# Substitutions in a nanobody against a Lactococcus DUF1934 protein

The target is a DUF1934 domain-containing protein from Lactococcus.

Target sequence: MIIRNRIIIDGQEEFIRETFDGEVKKLGSKIALYYKNAEEEKVLIKFDEKELSMTRYAEKPVVMRFHKEMSTHTIYEGLGRLEIVTDGFHMDEGLNHVKLKYRLSQNDIPIGEYRMRIDWKRS

Starting nanobody, numbered sequentially along its chain: QVQLVETGGGLVQAGGSLRLSCATSGFTLRVRISGWYRQAPGKERELVASISPIGRTNYADSVKGRFTISRDNAKNTISLEMNSLKPDDTAVYYCNIGYIGPDQGSNWGQGTQVTVSS

Predicted complex (target, then binder):
């Protein structure tokens, strides 16, 4: 499983590429991806054609949710509440990828622009 | 892999100063929220200071005006300047690199002990 992020903050770009040993399951209309992060915490990514959630199972679950048609928010430890606007959302189950484009802000102040792509394999 | 190494802890008398440093590798700091946390014996870990990717800082009320967080993107370091130290500041101090977006969990160093004697 490969996660790619393109991040633009203050007009500067960063590309982050990570590879994980993950599992894929289909749960009705949703796809679920399971892996362990670098901290050995379980991570669950669930998505369909209109929303994606990423849950990190620390002592308490930490959830980040993206929705094609409405803004969402997340609580970042140390920064507080961040607003998420998802500007692009494309799922291709046949090609085993999902792509998001979103923006983060705090109190109406822009933080950055993000493009994320997740690629997985089926056995 | 991400690596975080804290330095600069030690024993200091009340009213003294220390500068903590966190060397990071495997990250680009300019795109991450970064922070310092502390944990005293028998207490929960608490935020001390944070700095956002755009340079916004946040401080615990107990350290405002005494502590200053800074980030050096060229050196991939996060620093905490601690002035007017009090015995209540005694704790293990942890560097933390949080995530922006869904691609990473929290990353913590092993911590550095700060002890403030009266």
């Amino acid at each position: 499983m490969i996660i790619r992020n393109r991040i633009i903050i203050d007009g500067q770009e960063e590309f982050i590429r990570e590879t994980f040993d993950g599992e894929v399951k289909k749960l009705g209309s949703k796809i679920a991806l399971y892996y362990k992060n670098a901290e050995e915490e379980k991570v669950l990514i669930k998505f369909d054609e209109k929303e994606l959630s990423m849950t990190r199972y620390a002592e308490k679950p930490v959830v980040m949710r993206f929705h094609k048609e409405m803004s969402t928010h997340t609580i970042y430890e140390g920064l507080g509440r961040l607003e998420i606007v998802t500007d692009g959302f494309h799922m291709d189950e046949g090609l085993n990828h999902v792509k998001l484009k979103y923006r983060l802000s705090q109190n109406d102040i822009p933080i950055g622009e993000y493009r994320m792509r997740i690629d997985w394999k089926r056995s | 892999q991400v690596q975080l190494v804290e330095t600069g802890g030690g024993l200091v008398q009340a009213g003294g100063s220390l500068r903590l440093s966190c060397a990071t590798s495997g990250f680009t700091l300019r795109v991450r929220i970064s922070g310092w946390y502390r944990q005293a014996p028998g207490k929960e870990r608490e935020l001390v200071a944070s700095i956002s990717p755009i340079g916004r800082t946040n401080y615990a009320d107990s350290v405002k005006g005494r502590f200053t967080i800074s980030r050096d993107n060229a050196k991939n370091t996060i620093s905490l300047e601690m002035n007017s130290l009090k015995p209540d500041d005694t704790a293990v101090y942890y560097c933390n690199i949080g995530y922006i977006g869904p691609d990473q969990g929290s990353n913590w160093g092993q911590g550095t002990q700060v002890t403030v004697s009266s």

Every structure and binding outcome here comes from computation, not measurement.

## 1. G105D

Q: If G105D were adopted in CDR3, would it be worth keeping?

A: Not especially; predicted binding barely changes, and the starting design remains the running best. Glycine only grazes target R56, and aspartate finds no lasting partner. Binder R30 loses its hydrogen bonds to target Q12 and E13 at no evident cost.

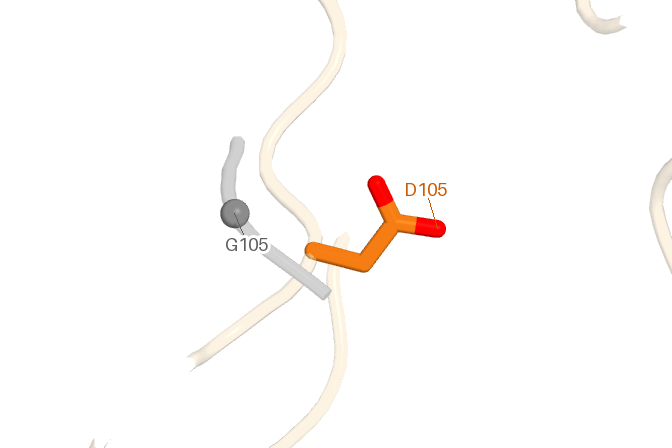
G105D, with the old binder laid onto the new pose, has no target residue near enough to draw; close-ups show old side chains gray, new ones orange and target residues blue. Each close-up shows one of several predicted models, with close polar atoms joined by dashes; a bond that most other predictions lack is treated as absent in the text.

## 2. Q104R

Q: Does Q104R, in CDR3, make the nanobody bind better?

A: Yes, predicted binding rises sharply, and this becomes the running best. Glutamine hardly reaches target E18, whereas arginine lies against target Y76 and hydrogen-bonds to the E77 backbone. Binder Y37 also gains a hydrogen bond to target E77. A long, positive side chain plausibly suits this acidic neighborhood.

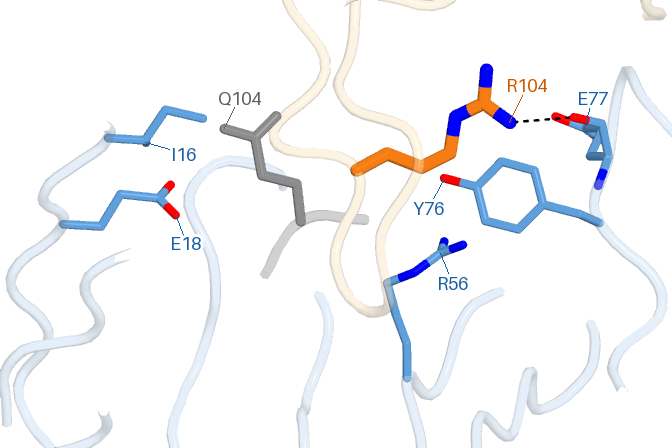
Q104R with target I16, E18, R56, Y76 and E77.

## 3. G101A

Q: Does G101A, in CDR3, affect binding?

A: It seems to: modelled binding weakens, so the running best stands. Glycine makes a backbone hydrogen bond to target Y76, while alanine merely brushes target M64 and Y76. Binder Y37 also loses its bond to target E77. In this setting, new packing elsewhere apparently cannot offset those losses.

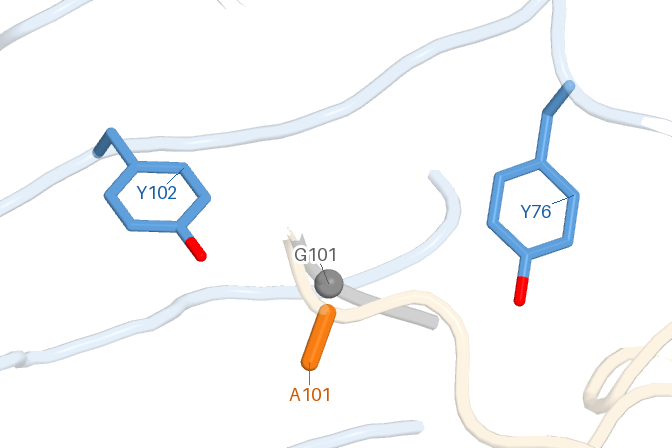
G101A with target Y76 and Y102.

## 4. V31L and R56S

Q: Would V31L in CDR1 and R56S in CDR2 be worth keeping together?

A: Yes, predicted binding improves, and both join the running best. Leucine keeps valine's contacts with target I9, Q12 and E14 and adds E13. Serine gives up arginine's hydrogen bond to target Q106. Binder R30 gains a salt bridge with target D10, and binder I54 meets target I109 and I111. This variant alone cannot divide the credit.

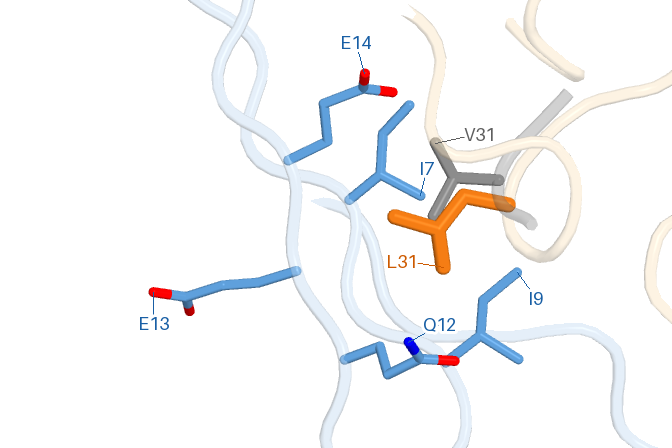
V31L with target I7, I9, Q12, E13 and E14.

## 5. D103F

Q: Does D103F, in CDR3, strengthen binding?

A: No, the variant is predicted to bind worse and is set aside. Aspartate hydrogen-bonds to target Y35 and N37; phenylalanine instead rests on target N5, I7 and I16. Binder R104 and W108 also lose bonds to target E77 and E39, respectively. Here the polar contacts seem worth more than the added packing.

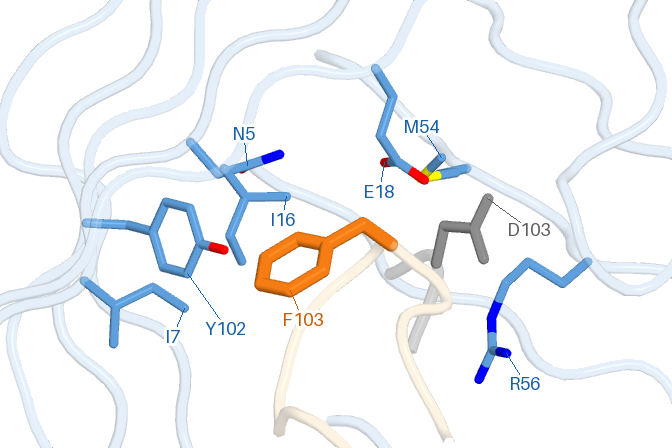
D103F with target N5, I7, I16, E18, M54, R56 and Y102.

## 6. G26R and S52N

Q: Do G26R in CDR1 and S52N in CDR2 affect binding?

A: They seem to: computed binding weakens greatly, and neither is kept. Glycine skims target E14, and arginine finds no stable contact. Asparagine sits more firmly on target L79 than serine does, but binder Y37, N58 and I100 each lose an interaction. These contacts do not reveal which substitution does the damage.

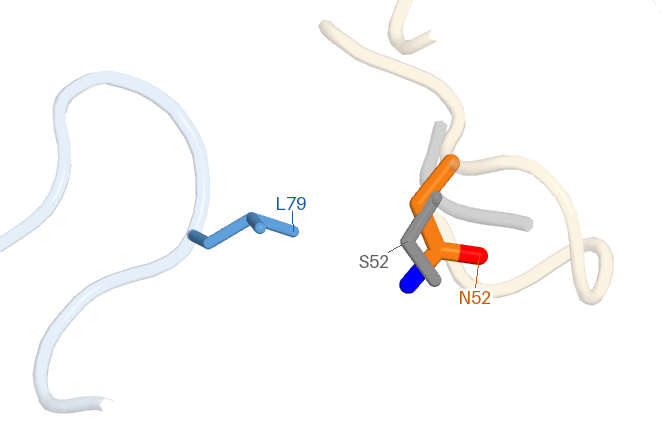
S52N with target L79.

## 7. G101A

Q: With L31 and S56 now in the binder, would G101A be worth keeping?

A: Yes, predicted binding improves, making this the running best. Alanine again loses glycine's backbone bond to target Y76 and only lightly touches target R56, M64 and Y76. This time, however, neighboring binder I100 gains a backbone bond to that tyrosine, and binder T28 bonds to target E14. Such compensation may explain why the same substitution fares differently in a new background.

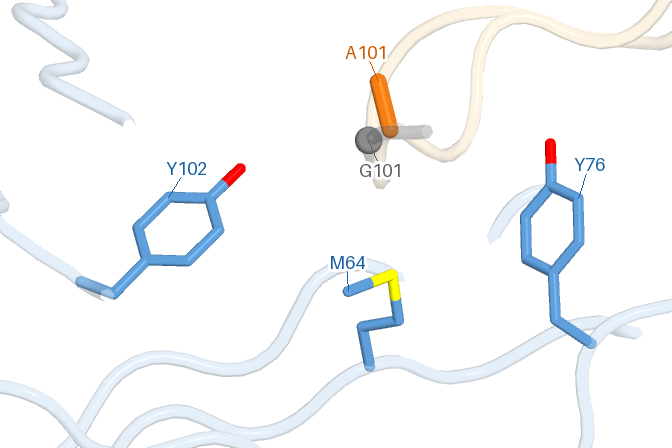
G101A with target M64, Y76 and Y102.

## 8. I100L and G105N

Q: Do I100L and G105N, both in CDR3, improve binding?

A: No, modelled binding is far worse, and both are dropped. Leucine adds packing against target Y76, L104 and I111, but the backbone hydrogen bond moves from target Y76 to Y114. Asparagine trades glycine's backbone bond to target E39 for contact with I16. The loop may be seated less well, though neither substitution can be singled out.

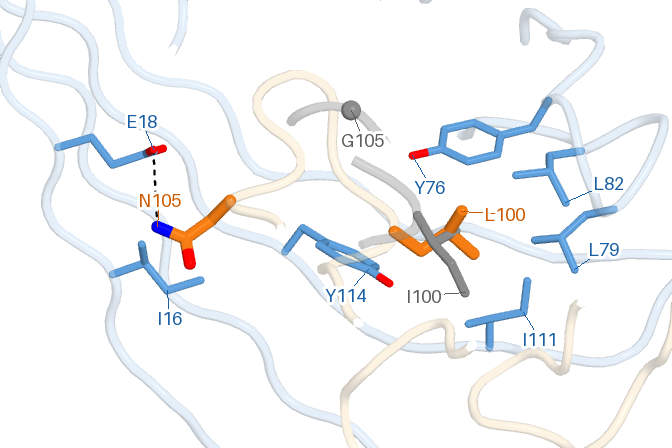
I100L and G105N with target I16, E18, Y76, L79, L82, I111 and Y114.

## 9. I100V

Q: Does I100V make a difference to binding?

A: It appears to: predicted binding weakens, so isoleucine stays. The shorter valine still meets target L79 and also rests on Y76, but the backbone bond again switches to target Y114. Binder N107 loses its bond to target E39, suggesting that a small trim can shift other parts of CDR3.

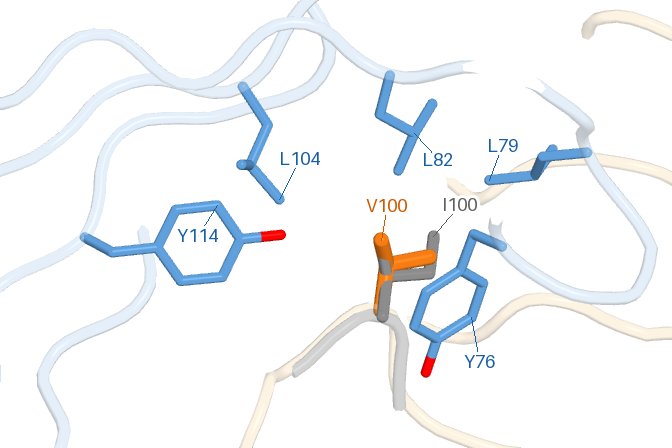
I100V with target Y76, L79, L82, L104 and Y114.

## 10. T28Y and S50V

Q: If T28Y in CDR1 and S50V in CDR2 were adopted, would they be worth keeping?

A: No, computed binding declines steeply. Threonine hydrogen-bonds to target E14, and serine to the backbone of target G78. Their replacements touch the same partners without those bonds, and binder I100 loses its hold on target Y76 and L79. Lost hydrogen bonding is a plausible cause, but each substitution's share is unknown.

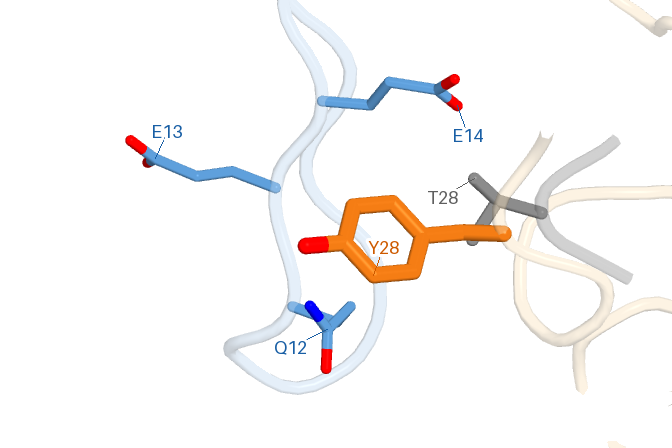
T28Y with target Q12, E13 and E14.

## 11. D103F

Q: Does D103F improve binding now that the binder carries A101?

A: No, predicted binding stays about the same, and aspartate remains. It now hydrogen-bonds to target N5 and, through a backbone bond, N37, but sits near the like charge of target E18. Phenylalanine again lies on target N5, I7 and I16. Added packing and relief from repulsion may balance the lost bonds.

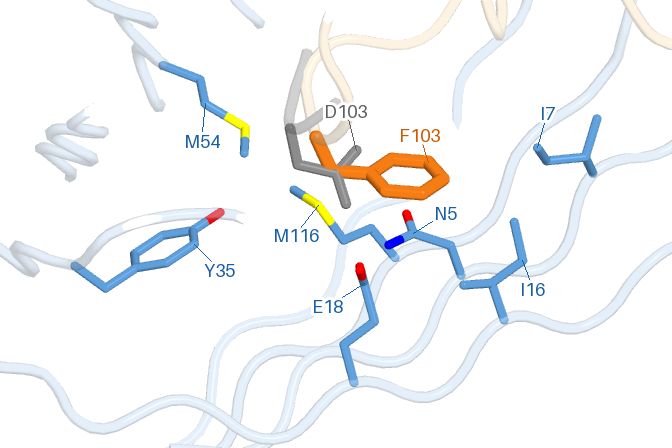
D103F with target N5, I7, I16, E18, Y35, M54 and M116.

## 12. L31V

Q: Does the CDR1 reversion L31V affect binding?

A: It seems to: modelled binding weakens greatly, so leucine stays. Valine retains target I9 and E14 but loses Q12, as does the hydrogen bond from binder R30. This variant isolates position 31 and suggests that leucine's extra reach matters in the running best.

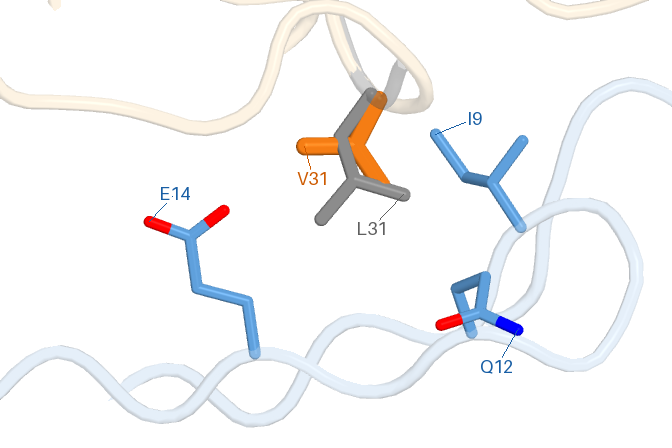
L31V with target I9, Q12 and E14.

## 13. Y99F

Q: Would Y99F, in CDR3, be worth adopting?

A: No, predicted binding falls sharply. Tyrosine only grazes target E39 and Y76, while phenylalanine settles against target I7 and I16 and makes a backbone bond to Y76. Meanwhile, binder I100 and T28 lose their bonds to target Y76 and E14. Without its hydroxyl, the ring may move toward the hydrophobic strands at the expense of other contacts.

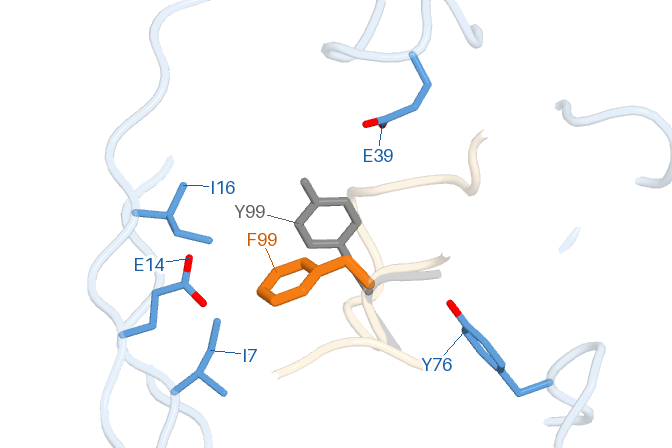
Y99F with target I7, E14, I16, E39 and Y76.

## 14. P102W

Q: Does P102W, in CDR3, make the nanobody bind better?

A: No, it is predicted to bind far worse, and proline stays. Proline nestles among target M54, M64, F66 and M116; tryptophan keeps only M64. This hydrophobic pocket probably suits a compact ring, and proline's rigidity may also help shape the loop.

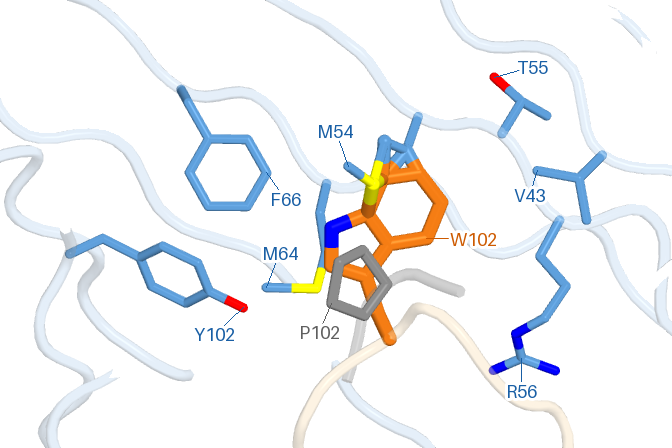
P102W with target V43, M54, T55, R56, M64, F66 and Y102.

## 15. T28R and I100M

Q: Do T28R in CDR1 and I100M in CDR3 affect binding?

A: They don't appear to: predicted binding is similar, and the running best stands. Arginine replaces threonine's bond to target E14 with one to the E13 backbone. Methionine preserves the backbone bond to target Y76 and the L79 contact, adding packing on target Y76 and I111. Keeping that bond may be why the pair is tolerated.

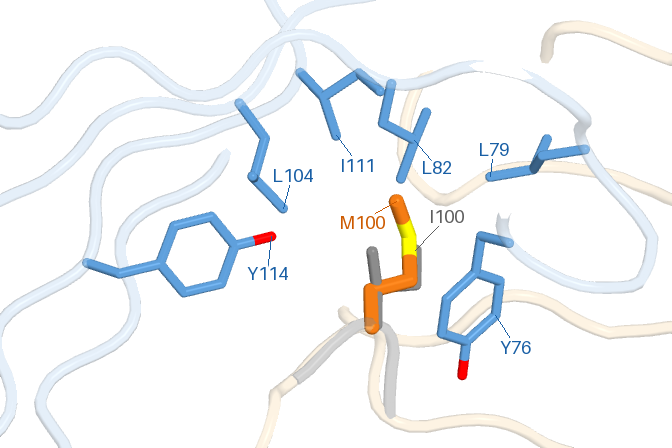
I100M with target Y76, L79, L82, L104, I111 and Y114.

## 16. L31V and Y99W

Q: Would L31V in CDR1 with Y99W in CDR3 be worth keeping?

A: No, computed binding drops greatly. Valine touches target I7 and I9 but gives up Q12 and E14. Tryptophan, unlike the loosely engaged tyrosine, leans on target I16 and makes a backbone bond to Y76. Since L31V alone is already very costly, we learn only that Y99W does not rescue it.

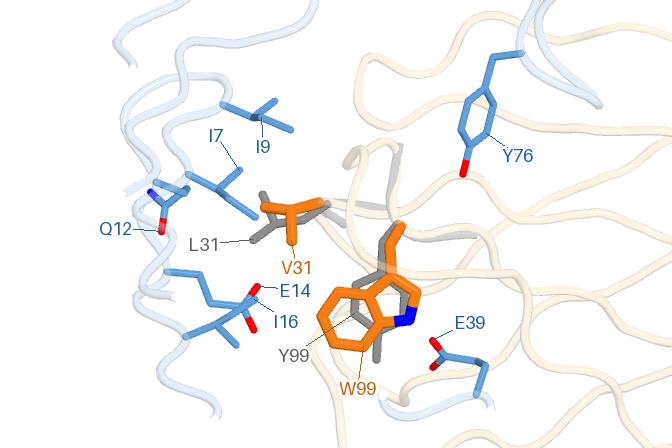
L31V and Y99W with target I7, I9, Q12, E14, I16, E39 and Y76.

## 17. R104N

Q: Does R104N, in CDR3, strengthen binding?

A: No, modelled binding is far worse, so arginine stays. In the running best it forms salt bridges with target E18 and E39, lies along A38 and E39, and makes a backbone bond to target R56. Short, neutral asparagine scarcely reaches target E18 and N37. Charge and length probably both matter.

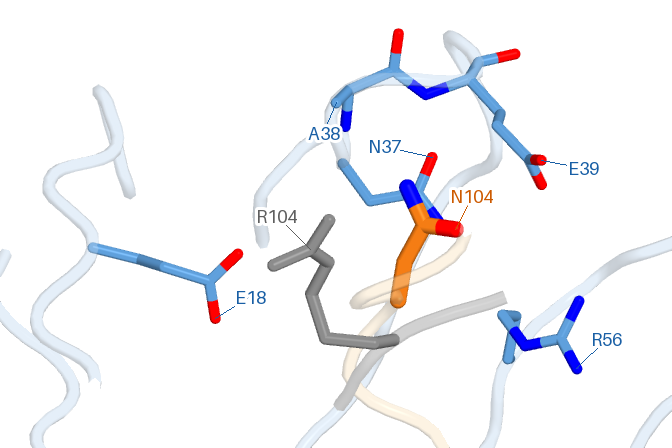
R104N with target E18, N37, A38, E39 and R56.

## 18. G98K

Q: Does G98K, in CDR3, affect binding?

A: It seems to: predicted binding weakens, and glycine stays. Glycine just brushes target Y76; lysine rests on it and forms a salt bridge and a hydrogen bond with target E77. Yet binder I33 and S50 lose their packing against target G78, and binder T28 its bond to target E14. Making room for lysine may unseat these contacts.

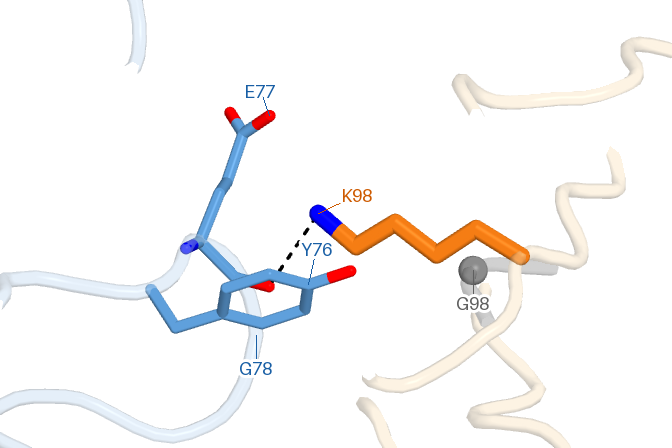
G98K with target Y76, E77 and G78.

## The overall best and what this target wants

The overall best is variant 7, carrying V31L, R56S, G101A and Q104R. It is predicted to bind far better than the start, with a confidently modelled interface.

Final sequence: QVQLVETGGGLVQAGGSLRLSCATSGFTLRLRISGWYRQAPGKERELVASISPIGSTNYADSVKGRFTISRDNAKNTISLEMNSLKPDDTAVYYCNIGYIAPDRGSNWGQGTQVTVSS

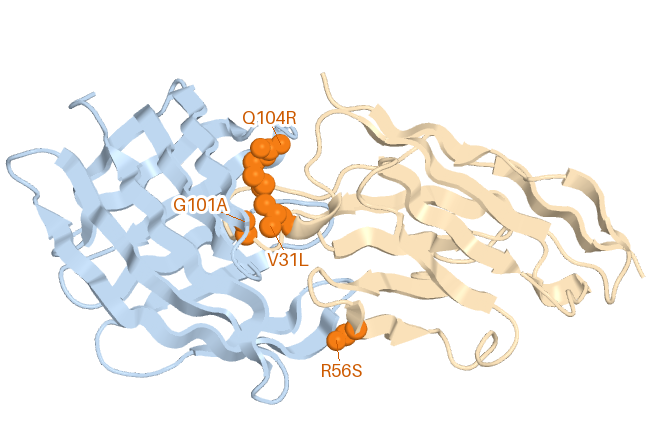
The whole final complex, with the target pale blue, the binder pale orange and side chains that differ from the start as orange spheres.

The predictions favor a CDR3 that matches both the hydrophobic and the acidic parts of the site. They call for compact proline at binder position 102, among target M54, M64, F66 and M116, and long, positive arginine at 104, near target E18 and E39. At binder position 100 they favor a hydrophobic residue that meets target L79 while preserving the backbone bond to target Y76, as isoleucine does and methionine does alongside T28R. Alanine at 101 helps only with binder L31 and S56 present, and phenylalanine at 103 at best matches aspartate.

Outside CDR3, they favor leucine at binder position 31, spanning target I9, Q12 and E14. Around it, binder T28 and R32 engage target E14, and binder R30 bonds to target Q12. Binder I33, Y37 and S50 cover target E77 to L79, though these supporting positions are not tested singly.

The predictions argue against shortening binder residues 31, 100 or 104, placing tryptophan at 102 or lysine at 98, and removing the hydroxyl of Y99. They also disfavor the pairs G26R with S52N, T28Y with S50V, and I100L with G105N. Several of these variants gain contacts at the substituted position and still fare worse, so each local gain must be weighed against what the rest of the interface gives up.